# Fitting a nanobody to a helix-turn-helix regulator

A surface that mixes small hydrophobic patches, acidic side chains and exposed loop backbone poses a chemical problem: a binder must cover the nonpolar parts while replacing the water it strips from the polar ones. The target here, a helix-turn-helix transcriptional regulator from Acetobacteraceae, offered such a surface to a nanobody.

Target sequence: MSLATRLRTLREHATLGQAEVAAALDVSIPTVSEWESGKKKPSRHRIPALARLFGVSTDYLLSGQELRLPDRDENGEEESLVALYRAADREVKIAVMTLLRAASDKN

Starting nanobody: QVQLVESGGGLVQPGGSLRLSCAASGFISDFLVIGWYRQAPGKQRELVARFIGGDTIVYADSVKGRFTISGDNAKNTVYLQMNSLKPEDTAVYYCNAKKTPRRSPPIIDDYWGQGTQVTVSS

The predicted pose of the binder on its target:
């Protein structure tokens, strides 16, 4: 499966029109059409934006394989962690970072 | 396994306002698509407003200028502020989200809430 086919499949499964993808990426509609037909490839700097839009890794877009664990927390745990950290007292923030650093040092 | 729960529907007079809420069990910034559809009796379900990729907003022509979609990442909630309501806005309003799990192969999951009734009576 090509990059062009992967882009088209992701868009169609998301029930998005090419115009909506074009708006999200700040490109023209013909540009999206040419990407999906294989007439043009997205520029290197647009690959991360496409990956972010569709919720896939850049590795998947470029190679068709997902080689890493999910980069986002499926249950919202990472954003919850950040929110809790921001709300915590200074001493709690320090304790959390001390624990995380200690865990990292043992690796 | 995302759950979406709508609230804020009710009965309102023409020209009135309502704010709908859709609480998600996951981070709203993780959704490829999240937003609102509506279905009036005897009609097909139609798009009202949605976020695409977190930042791009699309509105149906019939609601532009009257409805505003917004999000609160801290509460994992998407809102639909409905102003200048008309009898034609009467429908069941559904929250919809689409998410791509970062696993191989990536399959886009589609989630719907149970709906909340909005009634605009003259």
């Amino acid at each position: 499966m090509s990059l062009a086919t992967r882009l088209r499949t992701l868009r169609e499964h998301a029930t998005l029109g090419q115009a909506e993808v074009a708006a999200a990426l700040d490109v023209s509609i013909p540009t999206v059409s040419e990407w999906e037909s294989g007439k043009k490839k997205p520029s290197r700097h647009r690959i991360p934006a496409l990956a972010r839009l569709f919720g896939v890794s850049t590795d998947y877009l470029l190679s068709g394989q997902e080689l890493r664990l999910p980069d986002r927390d499926e249950n919202g745990e990472e954003e919850s962690l950040v929110a809790l950290y921001r709300a915590a007292d200074r001493e709690v923030k320090i304790a959390v970072m001390t624990l995380l650093r200690a865990a990292s040092d043992k690796n | 396994q995302v759950q979406l729960v709508e609230s804020g529907g009710g009965l309102v007079q023409p020209g009135g306002s309502l704010r709908l809420s859709c609480a998600a069990s996951g981070f709203i910034s993780d959704f490829l698509v999240i937003g609102w559809y509506r279905q009036a009796p005897g009609k097909q379900r139609e798009l009202v407003a949605r976020f695409i990729g977190g930042d791009t907003i699309v509105y149906a022509d019939s609601v532009k200028g009257r409805f505003t979609i917004s999000g609160d990442n801290a509460k994992n909630t998407v809102y639909l502020q409905m102003n200048s309501l008309k009898p034609e806005d009467t429908a069941v309003y559904y929250c919809n989200a689409k998410k791509t799990p970062r696993r191989s192969p990536p399959i886009i999951d589609d989630y719907w809430g149970q709906g909340t009734q909005v009634t605009v009576s003259s």

All structures and outcomes were computed, and none was checked by experiment. Numbering runs sequentially along each chain, not by an antibody scheme. Each variant was made from, and compared with, the best design so far, called the parent sequence.

## 1. Positions 52 and 103

Mutating I to A at position 52 and R to L at position 103 gave a poorer predicted binder, with no reliable pose. In the parent, I52 of CDR2 lay against target L16 and E20, and R103 of CDR3 formed a salt bridge with target E74. Losing either the bulk or the charge could have been responsible.

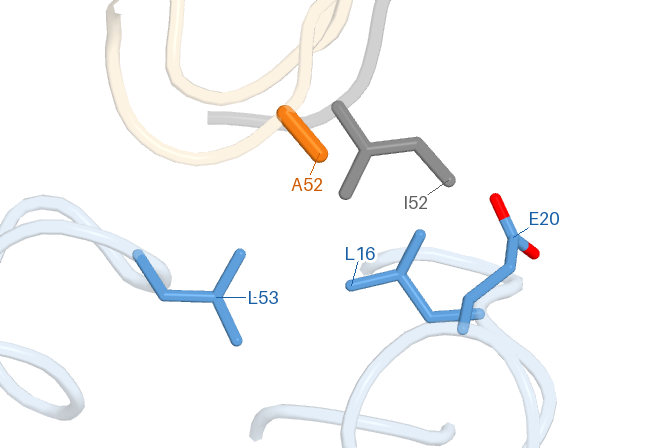
Position 52, I to A, near target L16, E20 and L53, with the old side chain gray, the new one orange and target residues blue. Here and below, any dashes link polar atoms that lie close in one sampled model; the text counts only contacts that most of the models share.

## 2. Position 30

Changing D to N at position 30 left the prediction essentially level. This CDR1 mutation removed a negative charge near target E79, and the amide only grazed target N75 and G76. Binder R102 lost its salt bridge to target D71, perhaps offsetting any relief. The parent was kept.

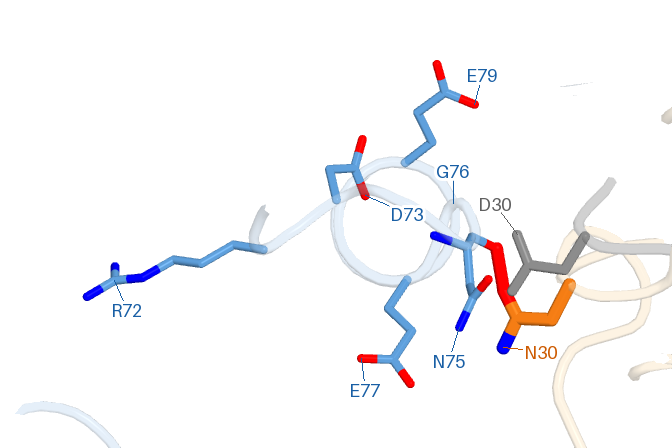
Position 30, D to N, near target N75, G76 and E79.

## 3. Positions 58 and 104

The calculation favored V to S at position 58 with S to N at position 104. In CDR2, serine still rested against target E20 and added a hydrogen bond that valine could not offer. In CDR3, the longer asparagine packed against target E66, which serine had only brushed. These gains apparently outweighed the loss of binder R102's bridge to target D71 and the approach of binder R103 to the like-charged target R72. Both mutations entered the parent sequence.

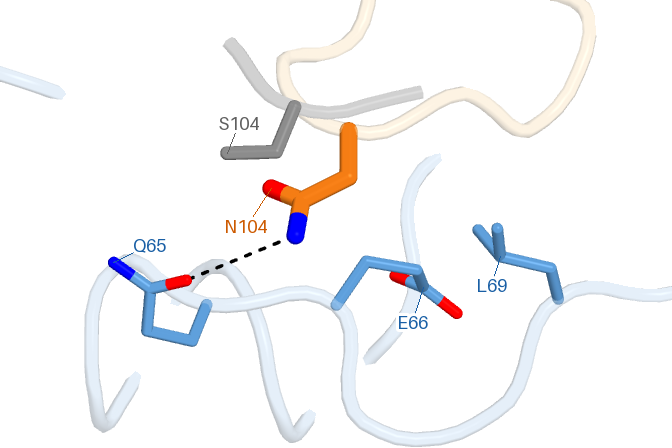
Position 104, S to N, with target Q65, E66 and L69.

## 4. Positions 33 and 55

A better predicted binder came from V to T at position 33 and D to S at position 55. In CDR1, valine had skimmed target A14 and L16, and threonine skimmed only L16. Position 55 in CDR2 had no persistent contact either way, and binder F27 left target E79. The contacts did not explain the gain. Both mutations were carried forward.

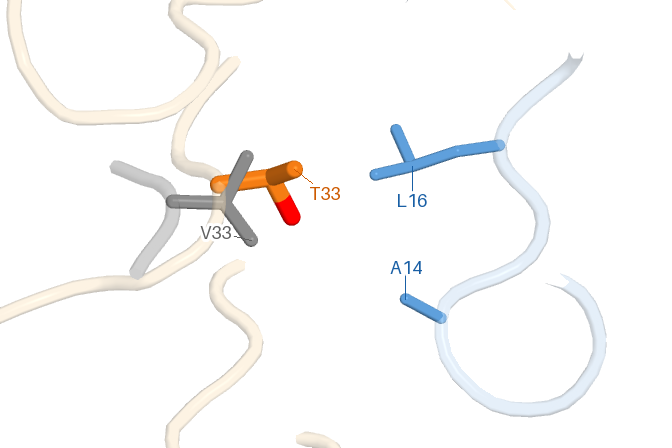
Position 33, V to T, beside target A14 and L16.

## 5. Positions 50 and 52

R to K at position 50 with I to H at position 52 was strongly disfavored, and the nanobody could not be placed with confidence. R50 in CDR2 had both hydrogen-bonded to the backbone of target T15 and formed a salt bridge with target E20. Lysine kept the charge but lacked arginine's broad, multi-donor tip, while histidine brought polarity to the packing against target L16. Either could have hurt.

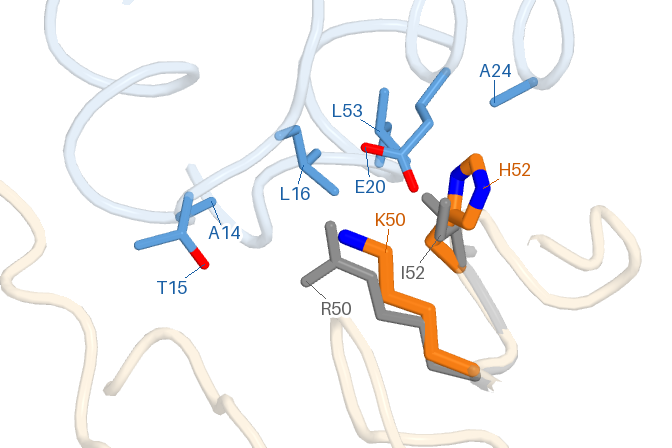
R to K at 50 and I to H at 52, laid onto the earlier pose near target T15, L16 and E20.

## 6. Positions 50 and 108

With R to V at position 50 and I to A at position 108, the nanobody became a far poorer predicted binder and had no dependable pose. Valine could supply neither of R50's polar interactions. Alanine removed most of the CDR3 side chain that had covered target H13 and A14, so two parts of the interface were probably weakened together.

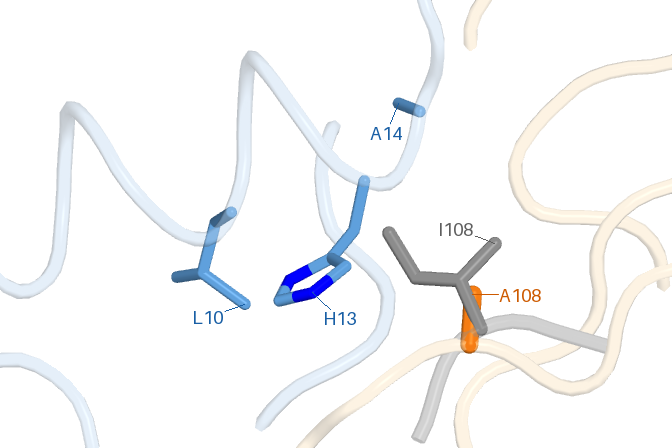
Position 108, I to A, with target L10, H13 and A14.

## 7. Positions 103 and 104

The calculation disfavored R to Y at position 103 with N to F at position 104. R103 had only grazed target E66, while N104 packed against it. In a shifted pose, the rings settled on target R72 and Y60 respectively, and binder R102 lost the salt bridge it had by then formed with E66. Aromatic packing seemed a poor exchange for the parent's polar arrangement.

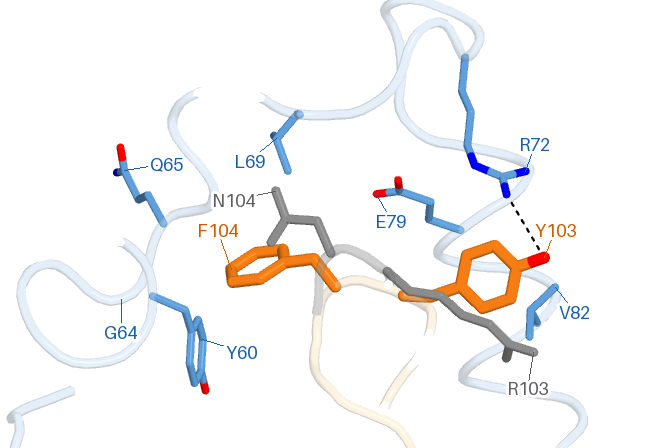
R to Y at 103 and N to F at 104, with the old binder laid onto the new pose near target Y60, Q65 and R72.

## 8. Position 106

P to V at position 106 produced a poorer predicted binder. This CDR3 proline had sat against target V56 and Y60. Valine instead made a backbone hydrogen bond to target H13, and the pose moved. Binder P105 took over V56 and Y60 and reached target E66, while binder R102's salt bridge and N104's packing with E66 disappeared. The proline ring probably held the loop in register.

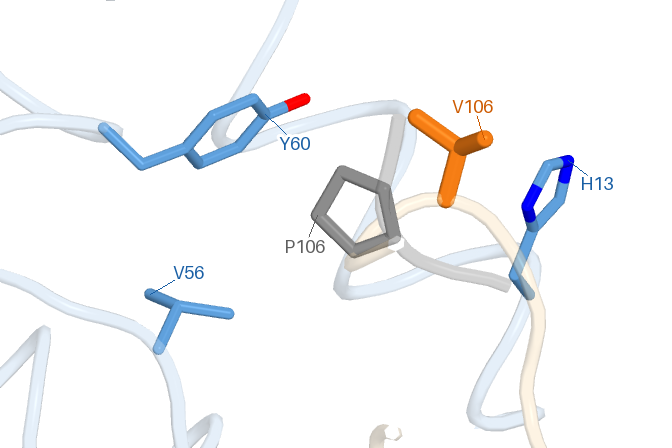
Position 106, P to V, among target H13, V56 and Y60.

## 9. Positions 50 and 56

Combining R to Y at position 50 with T to I at position 56 was heavily disfavored. Tyrosine preserved the hydrogen bond to the target T15 backbone and lay against target L16, but had no charge to pair with E20. In CDR2, T56 had covered target A23 and A24, whereas isoleucine met only A24. Binder R102's bridge to target E66 also went. Keeping the backbone bond was not enough in this pairing.

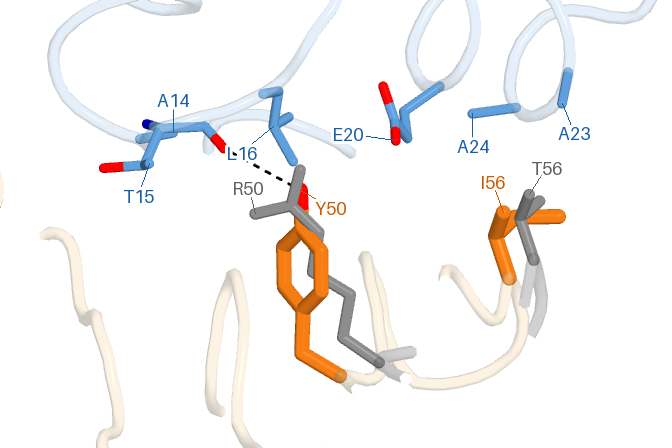
R to Y at 50 and T to I at 56, near target T15, L16, E20, A23 and A24.

## 10. Position 32

On its own, L to N at position 32 made a much poorer predicted binder, without a trustworthy pose. The CDR1 leucine had nestled against target A14 and F54. Asparagine is similar in size, so the likely problem was an amide giving up water for a nonpolar patch.

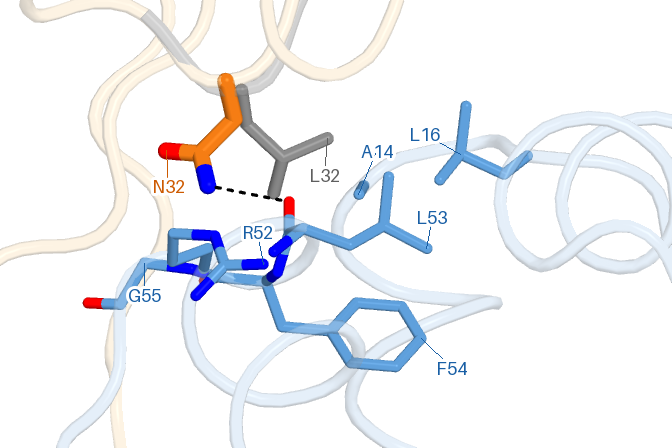
Position 32, L to N, near target A14, L16, L53 and F54.

## 11. Positions 100 and 102

T to N at position 100 with R to A at position 102 was sharply disfavored. In CDR3, asparagine reproduced threonine's hydrogen bond to the target F54 backbone and its packing on target G55. Alanine gave up R102's contact with target S57 and salt bridge with E66, while binder P106 gained target L10. The visible loss was at 102, but a subtler misfit at 100 could not be excluded.

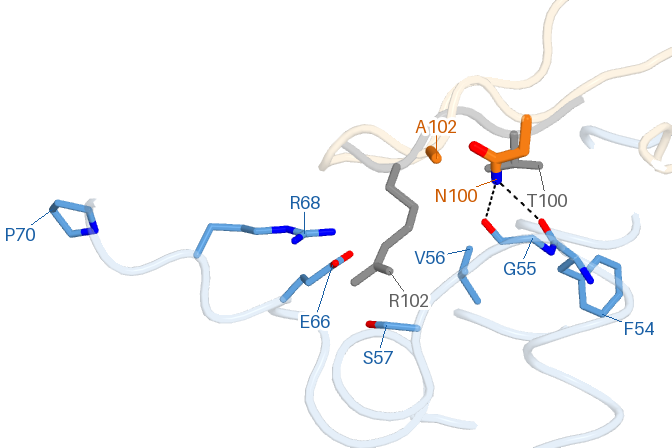
T to N at 100 and R to A at 102, near target F54, G55, S57 and E66.

## 12. Positions 50 and 100

A far poorer predicted binder resulted from R to K at position 50 and T to D at position 100. No convincing pose emerged. Lysine again may have failed to span target T15 and E20. Aspartate put a charge where threonine had met the backbone of target F54, and it normally cannot donate a hydrogen bond as a hydroxyl can.

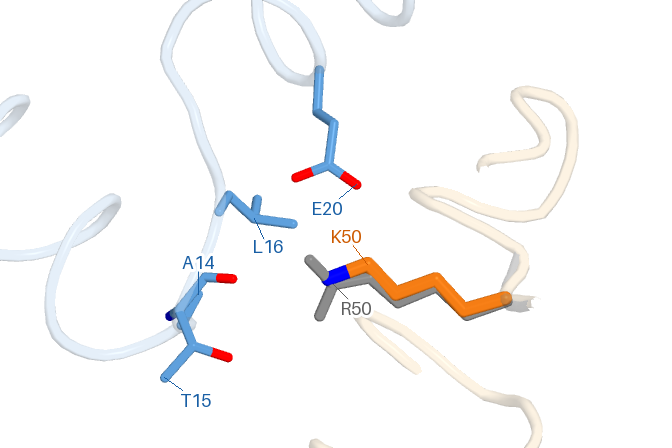
Position 50, R to K, laid onto the earlier pose beside target T15, L16 and E20.

## 13. Positions 32 and 102

L to I at position 32 with R to Q at position 102 made no appreciable difference to the prediction. Isoleucine kept target F54 but not A14, glutamine held neither target S57 nor E66, and binder S58 lost its packing on target E20. Either R102's salt bridge mattered little in this parent, or isoleucine compensated in a way the contacts did not show. Neither mutation was adopted here.

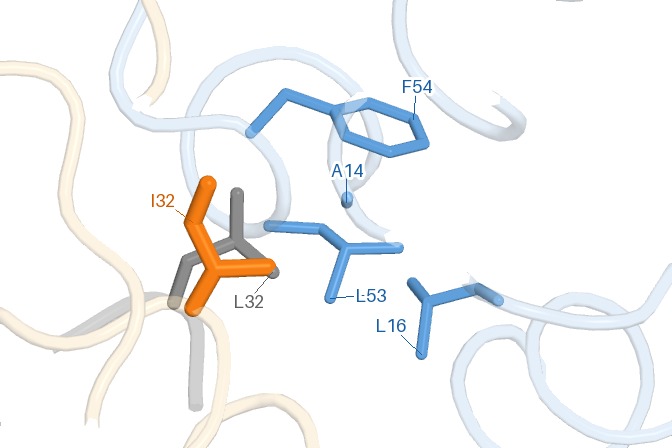
Position 32, L to I, with target A14, L16, L53 and F54.

## 14. Positions 58 and 98

The calculation strongly disfavored S to H at position 58 with K to V at position 98. Histidine retained serine's hydrogen bond and packing with target E20. The long K98 side chain in CDR3 had lain along target A14 and T15, which valine no longer reached. That made 98 the likelier cause, although histidine's bulk may have contributed.

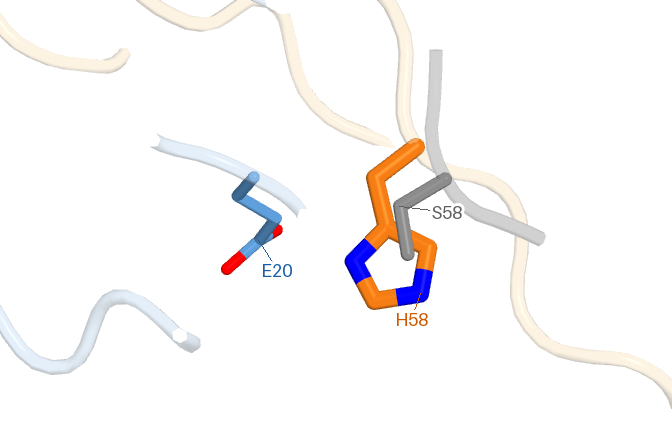
Position 58, S to H, beside target E20.

## 15. Positions 100 and 102

T to L at position 100 and R to P at position 102 yielded a much poorer predicted binder whose placement was uncertain. Leucine had no hydroxyl for the target F54 backbone. Proline could not replace arginine's reach to target S57 and E66, and may also have distorted CDR3.

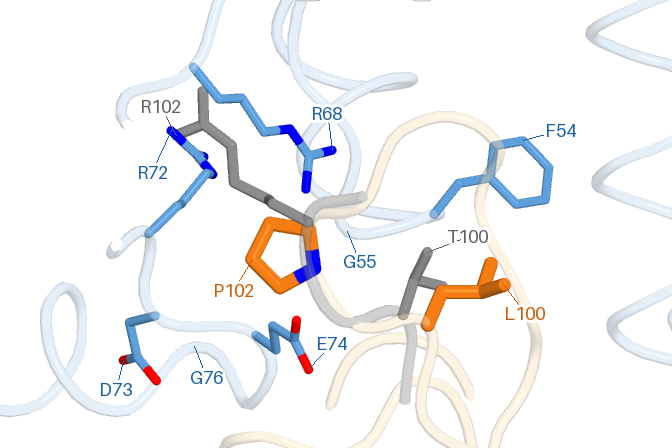
T to L at 100 and R to P at 102, near target F54, G55 and R68.

## 16. Positions 27 and 32

F to S at position 27 with L to I at position 32 was favored by the calculation. Neither residue at 27, in CDR1, had a lasting target contact. Isoleucine this time covered both target A14 and F54, as leucine had, while binder S58 lost its packing on target E20. The patch thus accepted another aliphatic residue, but the gain had no evident contact explanation. Both mutations joined the parent sequence.

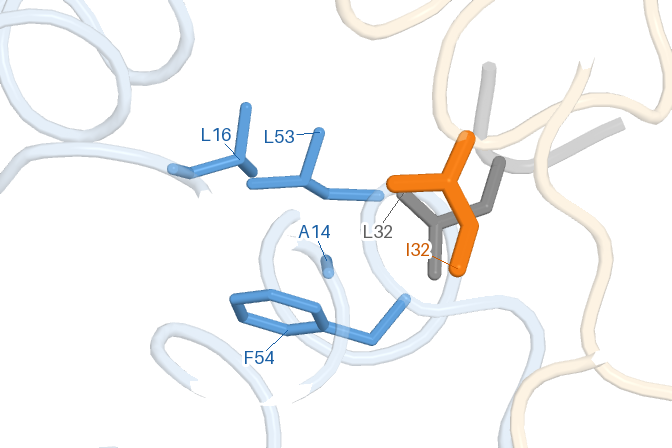
Position 32, L to I, near target A14, L16, L53 and F54.

## 17. Position 101

The single mutation P to R at position 101 gave a far better predicted binder and was carried forward. Neither residue touched the target consistently. Next door, however, binder R102 gained a hydrogen bond to the target G55 backbone and packing against target V56 and E66. Removing proline's constraint plausibly let CDR3 seat R102 more closely, though the added charge may also have helped near this acidic stretch.

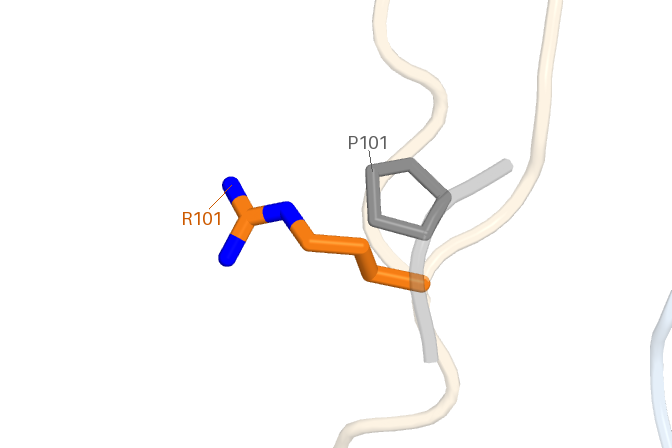
Position 101, P to R, with no target residue close enough to be drawn.

## 18. Positions 102 and 104

R to P at position 102 with N to Y at position 104 was disfavored. R102 had bonded to the backbone of target G55 and V56, paired with E66 and packed as far as P70, and proline kept none of this. N104 had hydrogen-bonded to target Q65 and the E66 backbone. Tyrosine still packed on both, added target Y60 and G64, and bonded to the G64 backbone instead. Its wider coverage apparently did not make up for the lost polar network.

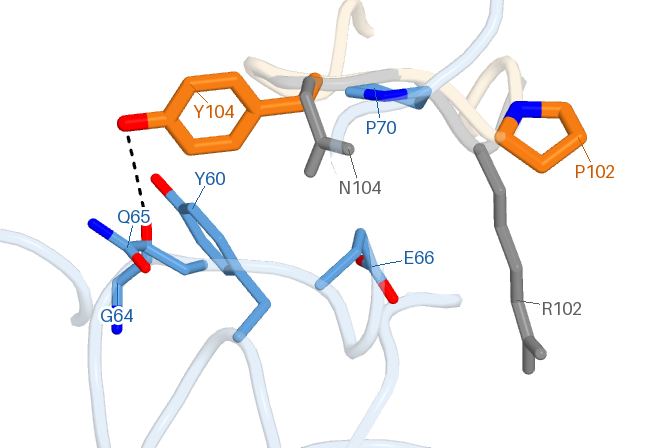
R to P at 102 and N to Y at 104, with the old binder laid onto the new pose near target Y60, G64, Q65, E66 and P70.

## 19. Positions 53 and 108

Mutating G to R at position 53 and I to L at position 108 led to a poorer predicted binder. In CDR2, glycine had scarcely met target L53, whereas arginine packed on it and bonded to the target R52 backbone. Binder S58 and K98 gained packing on target E20 and T15 respectively. However, L108 kept target H13 but lost A14, binder I32 also left A14, and binder R102 lost its bond to target G55. The new contacts seemed to come at the expense of more useful ones.

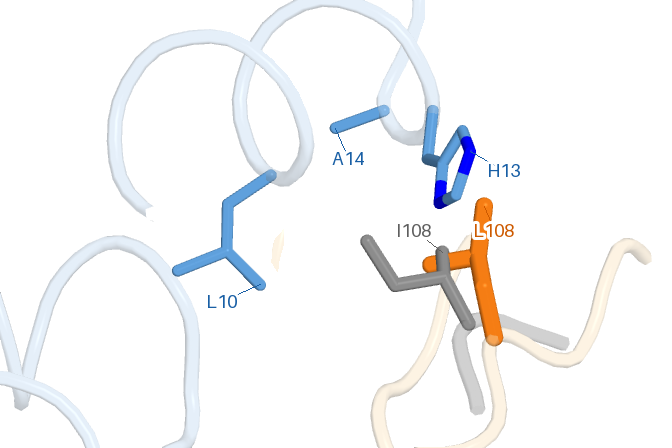
Position 108, I to L, with target L10, H13 and A14.

## What the predictions favor at this site

The best design was variant 17, a far better predicted binder than the start, with a confidently modelled interface. It carried S27, I32, T33, S55, S58, R101 and N104.

Final nanobody: QVQLVESGGGLVQPGGSLRLSCAASGSISDFITIGWYRQAPGKQRELVARFIGGSTISYADSVKGRFTISGDNAKNTVYLQMNSLKPEDTAVYYCNAKKTRRRNPPIIDDYWGQGTQVTVSS

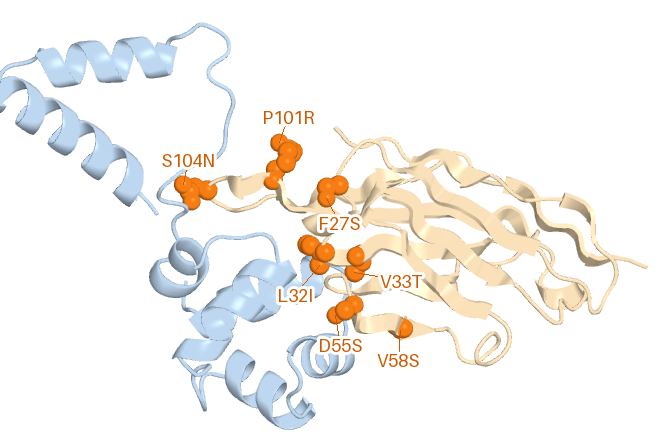
The final complex, with the target pale blue, the binder pale orange and side chains that differ from the start as orange spheres.

The predictions favored nonpolar cover around target A14: leucine or isoleucine at binder position 32 against A14 and F54, I108 against H13 and A14, and the long stem of K98. Around target E20 they favored R50, pairing with the acid and bonding to the T15 backbone, supported by the S58 hydroxyl, I52 against target L16, and T56 against target A23 and A24. Every replacement of R50 fared far worse, although each came with a second mutation.

Along CDR3, the preferred arrangement had T100 bonding to the target F54 backbone, R102 linking the target G55 and V56 backbone to E66, N104 bonding to target Q65 and E66, and P106 resting on target V56 and Y60. Arginine was preferred to proline at 101, apparently through an indirect effect.

The clearest things to avoid, each isolated by a single mutation, were a polar amide at 32 and valine in place of proline at 106. Paired mutations also argued, less directly, against shortening 52, 98 or 108, and against a charged or purely nonpolar residue at 100, proline at 102 or an aromatic ring at 104.